A phenylalanine projecting from a helix marked the modelled nanobody site on a DUF4240 domain-containing protein from Neisseriaceae. The site also included other aromatic side chains, several leucines and polar loop residues. All structures and outcomes here were computed by a prediction model, not measured in an experiment.

Target sequence: MINLFNSKEEFFSFFLNEEWSISKKFLDDKSWNAIPVPNTLTLIESEWLSNSIHSLGFDHYIEFTFEYEGDIYQRKIANNQENIFYSDFNNLQSYIIITNENLDFIYFRNQNNLYHLFCGKYDFIYNCVKCSNRMAKEIFFSYGVYDYNEQNDEHYYLKKIWEYYKS

Starting nanobody: QVQLQESGGGLVQPGGSLRLSCAASGSGFSRYTFGWYRQPPGKQREWVATIEPGGDTLYADSVKGRFAISRDNAKNTVYLQMNDLKPEDTAVYYCNAVLGRDLSWGQGTQVTVSS

A model of the two together, with the target as the first chain:
Amino acid sequence: MINLFNSKEEFFSFFLNEEWSISKKFLDDKSWNAIPVPNTLTLIESEWLSNSIHSLGFDHYIEFTFEYEGDIYQRKIANNQENIFYSDFNNLQSYIIITNENLDFIYFRNQNNLYHLFCGKYDFIYNCVKCSNRMAKEIFFSYGVYDYNEQNDEHYYLKKIWEYYKS
Amino acid sequence: QVQLQESGGGLVQPGGSLRLSCAASGSGFSRYTFGWYRQPPGKQREWVATIEPGGDTLYADSVKGRFAISRDNAKNTVYLQMNDLKPEDTAVYYCNAVLGRDLSWGQGTQVTVSS
Repeated sequence: MINLFNSKEEFFSFFLNEEWSISKKFLDDKSWNAIPVPNTLTLIESEWLSNSIHSLGFDHYIEFTFEYEGDIYQRKIANNQENIFYSDFNNLQSYIIITNENLDFIYFRNQNNLYHLFCGKYDFIYNCVKCSNRMAKEIFFSYGVYDYNEQNDEHYYLKKIWEYYKS
Repeated sequence: QVQLQESGGGLVQPGGSLRLSCAASGSGFSRYTFGWYRQPPGKQREWVATIEPGGDTLYADSVKGRFAISRDNAKNTVYLQMNDLKPEDTAVYYCNAVLGRDLSWGQGTQVTVSS
């Protein structure tokens, strides 16, 4: 997978927008949706993601990890709940992308652990999140402290993330 | 932000038990996900166990059935009960706490399993 890119900059521009999140261009080119989820990956989400990868016919996944403008590390990892969870929690404070050789889906978590994304076709997203868009919005803003009376950079950032993907 | 301090390490014989504590200072303890990690001599740090705010846990295969992670929100403390200890459990043990941007690590406590 990483051999498809002539440089790390080419990798970044393929997946990411200027704010270092999965770009709408990438999503639109694949006719995909994305749903933001707060904080780090949960134990139940790691089980659902593992099951969804298995349903796509894969016993493994591809992990990309990198820091802002840093080198990209790729690993091929056996698919189960523990490995999925460990990929996320062994790489705290790094960007992580989990996918497969076919690019059938993207799991992404931002460098600051503020949110993660499930990106893919409708059925993939539903299997990873298992709720309506209305419920997902409530969940997303329940973990971030959202206070209209308090202008916090993190609260504003999370609002922009939601609006970018679910506008 | 929480600050973390591990304690309870020491020398123990194979088959023995130890209980590690991770005391947290600061606000918001009940919202954090906590983990225990260990670094064996000459090896990279490896994950041991995690506990979520709601009390759900997950363990590395090497410690399942022998170790138990728990949290006491009233005391702002996370524990690692280690039973049936083996020489390969010898390591510096670290706790961490994660909530969004807030990531904190303790200083570590040494566990040595030796006859």

Residues are numbered sequentially along each chain, not by an antibody scheme. The phenylalanine was target F89, which lay against the nanobody's CDR1 loop. CDR2 met target L43 and F85, while CDR3 reached target L92, L114 and E154. Each variant was made from, and compared with, the best design up to that point, called the parent sequence.

## L58T and R101F

The first variant combined L58T in CDR2 with R101F in CDR3, and predicted binding was far weaker. Binder L58 had rested against target L43, E82 and F85, while binder R101 had touched target L114 and formed a salt bridge with target E154. The model could not place the variant reliably. Losing either the leucine's nonpolar surface or the arginine's charge could have been responsible.

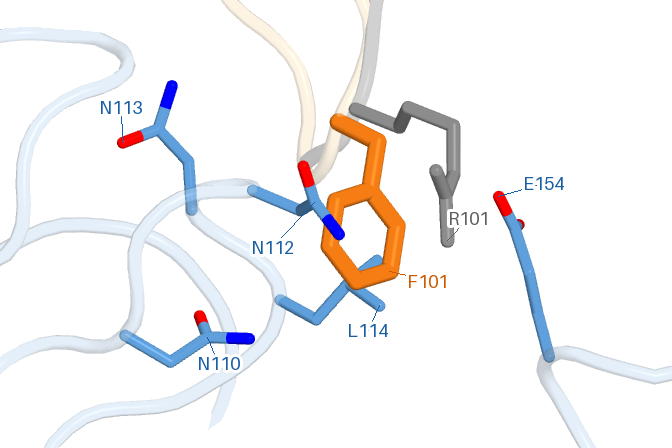
R101F overlaid on the parent pose, with the old side chain gray, the new one orange, and target N110, N112, N113, L114 and E154 blue. Each close-up shows one of several predicted models, with close polar atoms joined by dashes; the text goes by what most predictions agree on, which may be fewer bonds.

## T33S

The CDR1 mutation T33S was predicted to diminish binding greatly. Threonine had contacted target F89, and with serine no dependable complex emerged. Serine keeps the hydroxyl but lacks the methyl group, which suggested that this small piece of nonpolar surface mattered beside the ring.

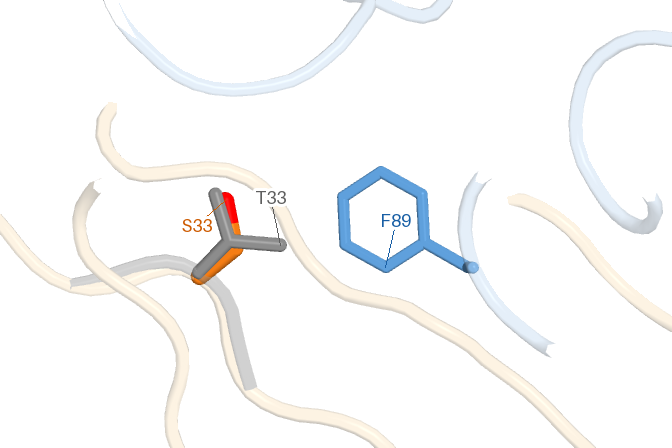
T33S overlaid on the parent pose, beside target F89.

## E52K

With E52K in CDR2, the nanobody was much less likely to bind, by the model. The glutamate had lain against target T42 and L43 and hydrogen-bonded to the L43 backbone. The variant's placement was uncertain, but lysine's side chain cannot accept a hydrogen bond as a carboxylate does, so that backbone link was probably lost.

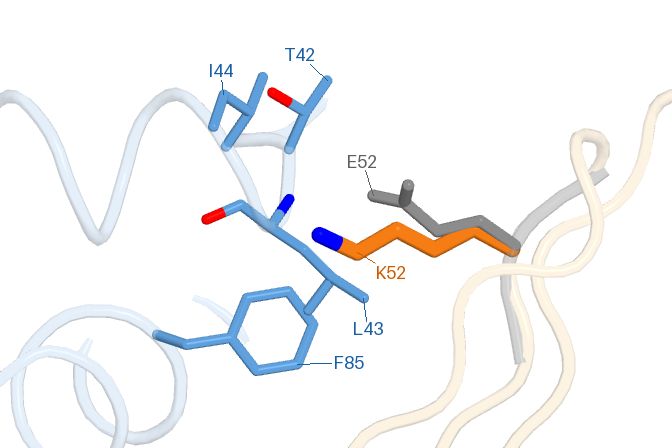
E52K superimposed on the parent pose, with target T42, L43, I44 and F85.

## V98Y

V98Y, in CDR3, made predicted binding far weaker. Valine had sat against target L92, whereas the tyrosine variant found no convincing orientation. A phenol ring may have been too large for a space that suited a short, branched side chain.

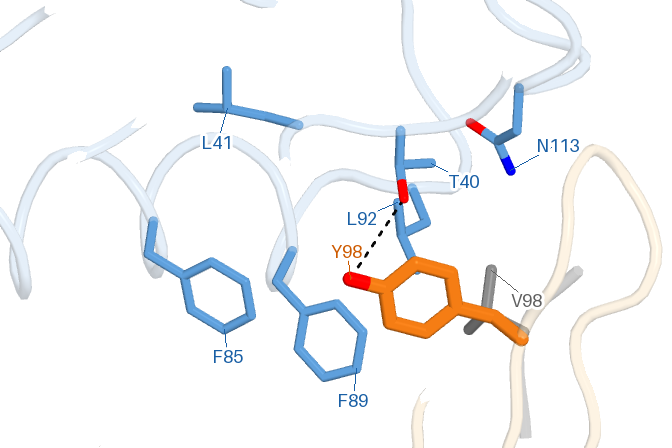
V98Y among target T40, L41, F85, F89, L92 and N113.

## T50V and D56S

Together, the CDR2 mutations T50V and D56S were predicted to boost binding, and both entered the parent sequence. Binder T50 had contacted target F85, and valine reached both F85 and F89. Position 56 only grazed target L43 before and after. Elsewhere, binder Y37 gained contact with target F89, and binder L99 with target V145. Exchanging a hydroxyl for a methyl at nearly constant size plausibly suited the two phenyl rings, although neither mutation was tested alone.

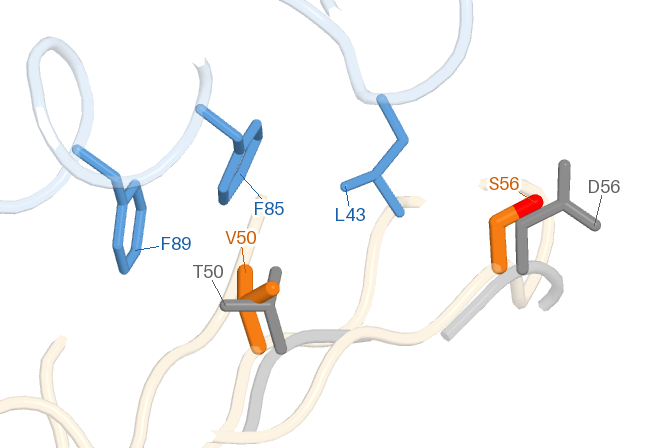
T50V and D56S with target L43, F85 and F89.

## D102N

Predicted binding was essentially unchanged by D102N in CDR3, so the parent sequence was retained. The aspartate had only brushed target V145, and asparagine made no consistent contact. Binder L99 also lost its contact with target V145. Neither that contact nor the negative charge appeared to contribute much.

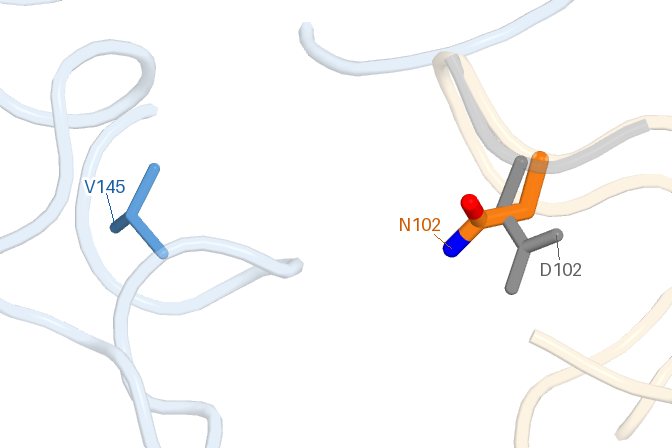
D102N near target V145.

## L58Y

The CDR2 variant L58Y was far less likely to bind, by the model. Leucine had fitted against target L43, E82 and F85, but with tyrosine the complex could not be modelled with confidence. The longer, rigid ring may have fitted this spot poorly. A preference for leucine's size and shape would also agree with the earlier threonine variant, though that carried a second mutation.

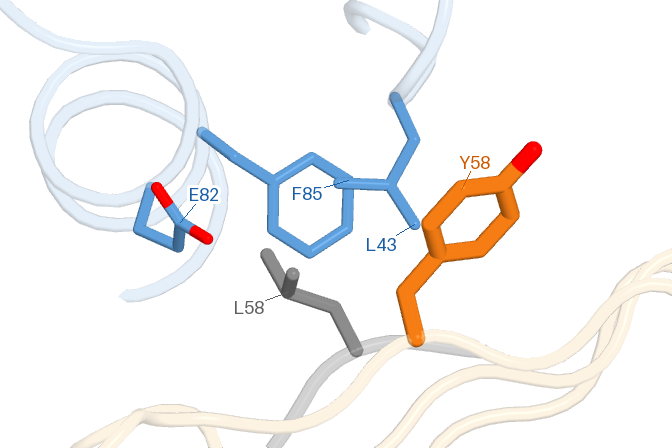
L58Y with target L43, E82 and F85.

## L99Y

Predicted binding was stronger with L99Y in CDR3, which was carried forward. Leucine had touched target G144 and V145, whereas tyrosine lay against target N39, Y143 and Y146. The neighbouring binder V98 also gained contact with target F89. An aromatic ring with a polar tip probably suited these loops, which offered both tyrosine rings and polar groups.

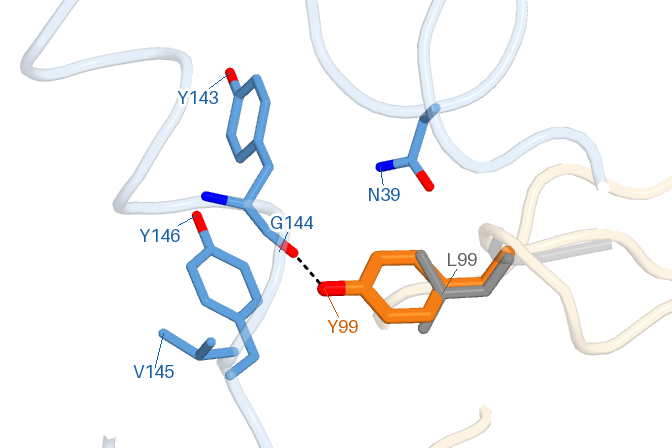
L99Y with target N39, Y143, G144, V145 and Y146.

## L103F

L103F, also in CDR3, was predicted to boost binding and joined the parent sequence. Phenylalanine kept the leucine's partners, target L92 and Q93, while contacts shifted elsewhere. Binder Y37 exchanged a hydrogen bond to the target F89 backbone for one to target N90. Binder V50 gained target Y86, binder N96 gained target F89, and binder L58 lost target F85. The broader ring may have covered its patch more fully and adjusted how the nanobody sat on the helix.

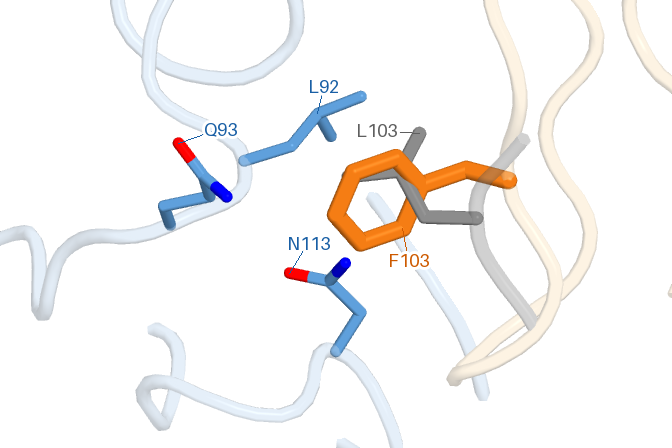
L103F beside target L92, Q93 and N113.

## T33L

T33L in CDR1 left predicted binding much weaker. Leucine kept the threonine's contact with target F89 and added target F85, which binder L58 also regained. However, binder V50 lost target L43, and binder N96 and V98 both lost target F89. The larger side chain seemed to make its contacts at its neighbours' expense. Taken with T33S, this pointed to a narrow size tolerance.

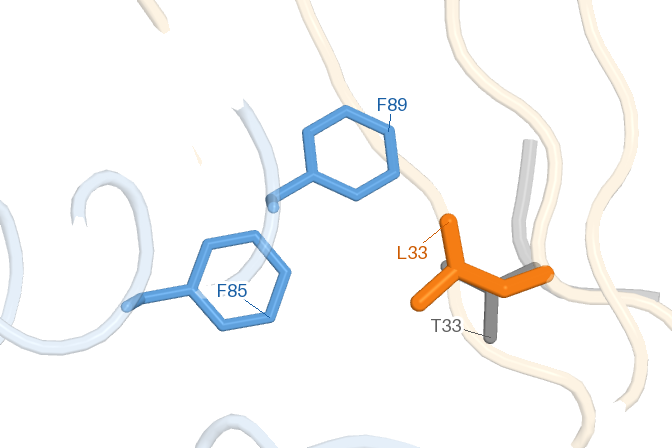
T33L beside target F85 and F89.

## V50L

The CDR2 mutation V50L was predicted to diminish binding sharply. Valine had touched target L43, F85, Y86 and F89, but leucine retained only L43 and F85. Binder N96 parted from target F89 and binder F103 from target L92, and a new salt bridge between binder R31 and target D147 did not compensate. Since both side chains are nonpolar, valine's compact shape was the likely advantage.

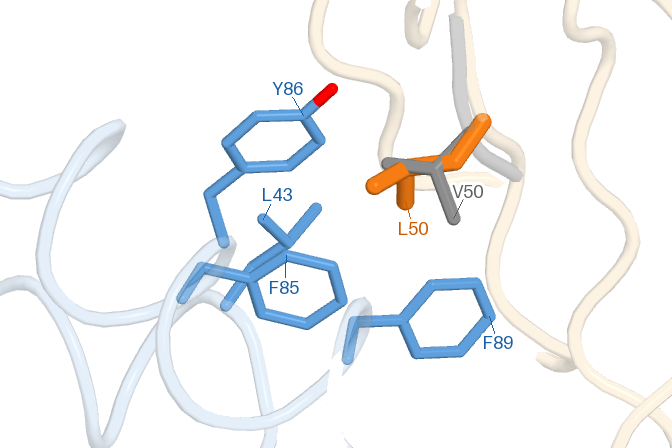
V50L among target L43, F85, Y86 and F89.

## V50T and E52F

Pairing V50T with E52F in CDR2 made the nanobody far less likely to bind, by the model. No reliable arrangement of the complex was found. Threonine returned a hydroxyl to the position facing target L43, F85, Y86 and F89, while phenylalanine removed the carboxylate beside target T42 and the L43 backbone. Earlier variants made both changes plausible liabilities, but their effects could not be separated.

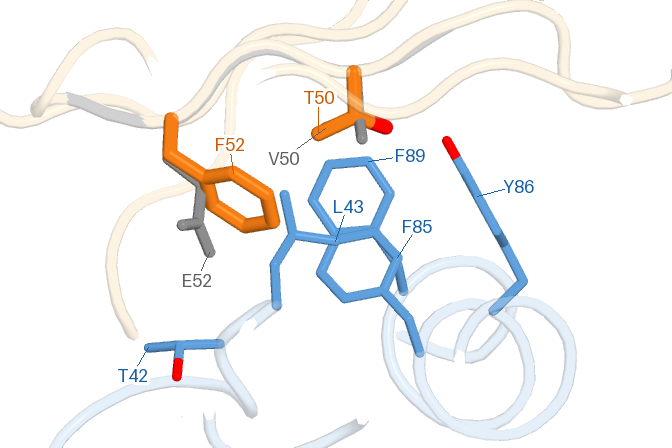
V50T and E52F overlaid on the parent pose, with target T42, L43, F85, Y86 and F89.

## T57V and V98N

For T57V in CDR2 together with V98N in CDR3, predicted binding was far weaker. Position 57 remained in marginal contact with target L43. At position 98, asparagine kept target L92 and hydrogen-bonded to target T40, but lost target F89. Binder N96 also lost target F89, and binder V50 lost target Y86.

In exchange, binder W47 reached target F89, binder Y37 hydrogen-bonded to that residue's backbone, and binder R31 formed a salt bridge with target D147. Placing an amide in nonpolar surroundings may have cost more than these gains returned, though T57V could also have contributed.

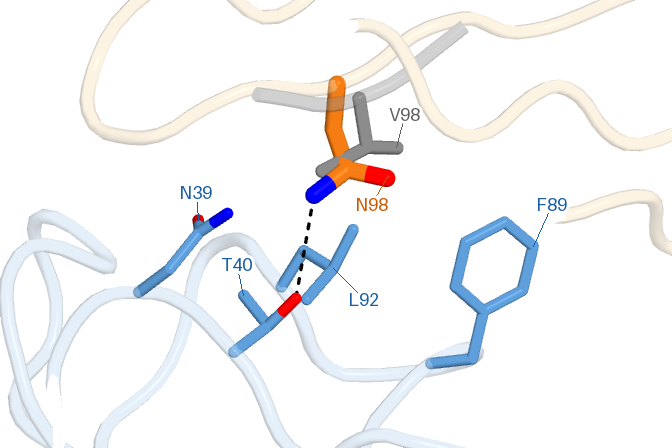
V98N with target N39, T40, F89 and L92.

## S56F

S56F in CDR2 was predicted to diminish binding greatly. Serine and phenylalanine alike only skimmed target L43, and the contacts did not explain the result.

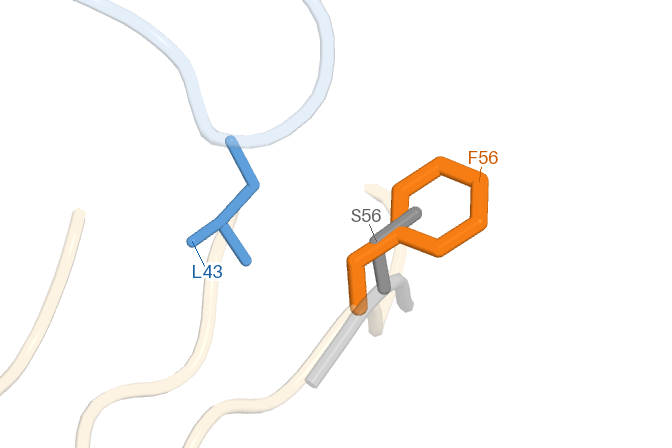
S56F near target L43.

## G35Y

By the model, the CDR1 variant G35Y was much less likely to bind. Glycine had been just within reach of target F89, and the tyrosine variant could not be positioned with confidence. The absence of a side chain probably left room for the target's ring.

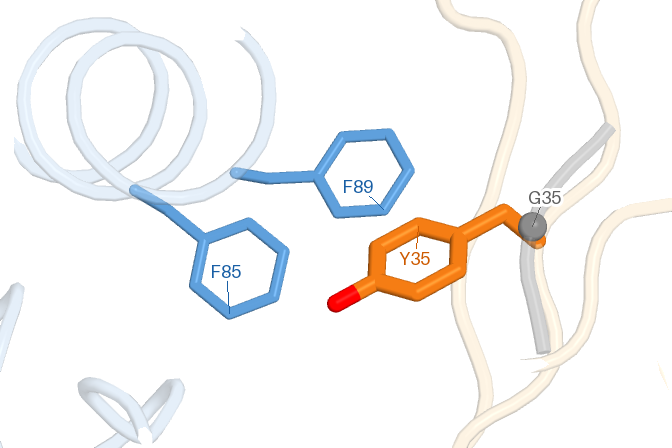
G35Y beside target F85 and F89.

## The final design and the site's preferences

The best design carried T50V, D56S, L99Y and L103F. Its predicted binding was far stronger than that of the starting nanobody, and its interface was modelled with confidence.

Final nanobody: QVQLQESGGGLVQPGGSLRLSCAASGSGFSRYTFGWYRQPPGKQREWVAVIEPGGSTLYADSVKGRFAISRDNAKNTVYLQMNDLKPEDTAVYYCNAVYGRDFSWGQGTQVTVSS

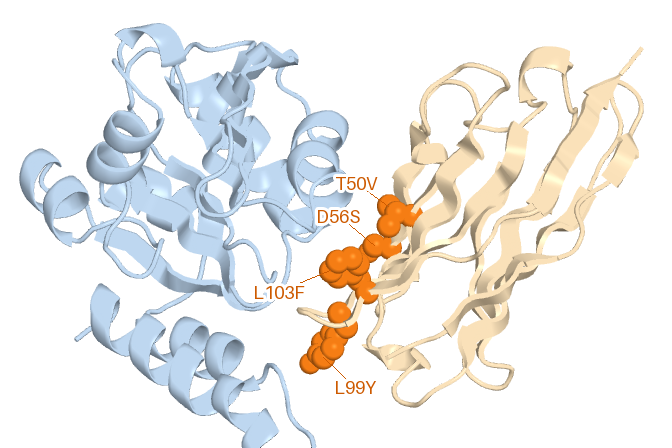
The final complex, with the target pale blue, the binder pale orange, and side chains that differ from the start as orange spheres.

The predictions favored a close fit around target F89, supplied by binder T33, Y37, V50, N96 and V98, with G35 apparently leaving space. Compact, branched side chains suited positions 33, 50 and 98, while binder Y37 added a hydrogen bond to target N90. Nearby, the preferred binder had a hydrogen-bond acceptor, E52, at the target L43 backbone, and nonpolar W47 and L58 against target E82 and Y86.

Added aromatic rings were favored where CDR3 met the target's loops. In the final model, binder Y99 lay against target Y143 and hydrogen-bonded to the target G144 backbone, binder F103 covered target L92 and Q93, and binder R101 kept its salt bridge with target E154.

The predictions argued against larger side chains at binder positions 33, 35, 50, 56, 58 and 98, against trimming T33, and against reversing the charge of E52. Less certainly, because the evidence came from paired mutations, they also disfavored polar side chains at positions 50, 58 and 98, and the loss of arginine at 101.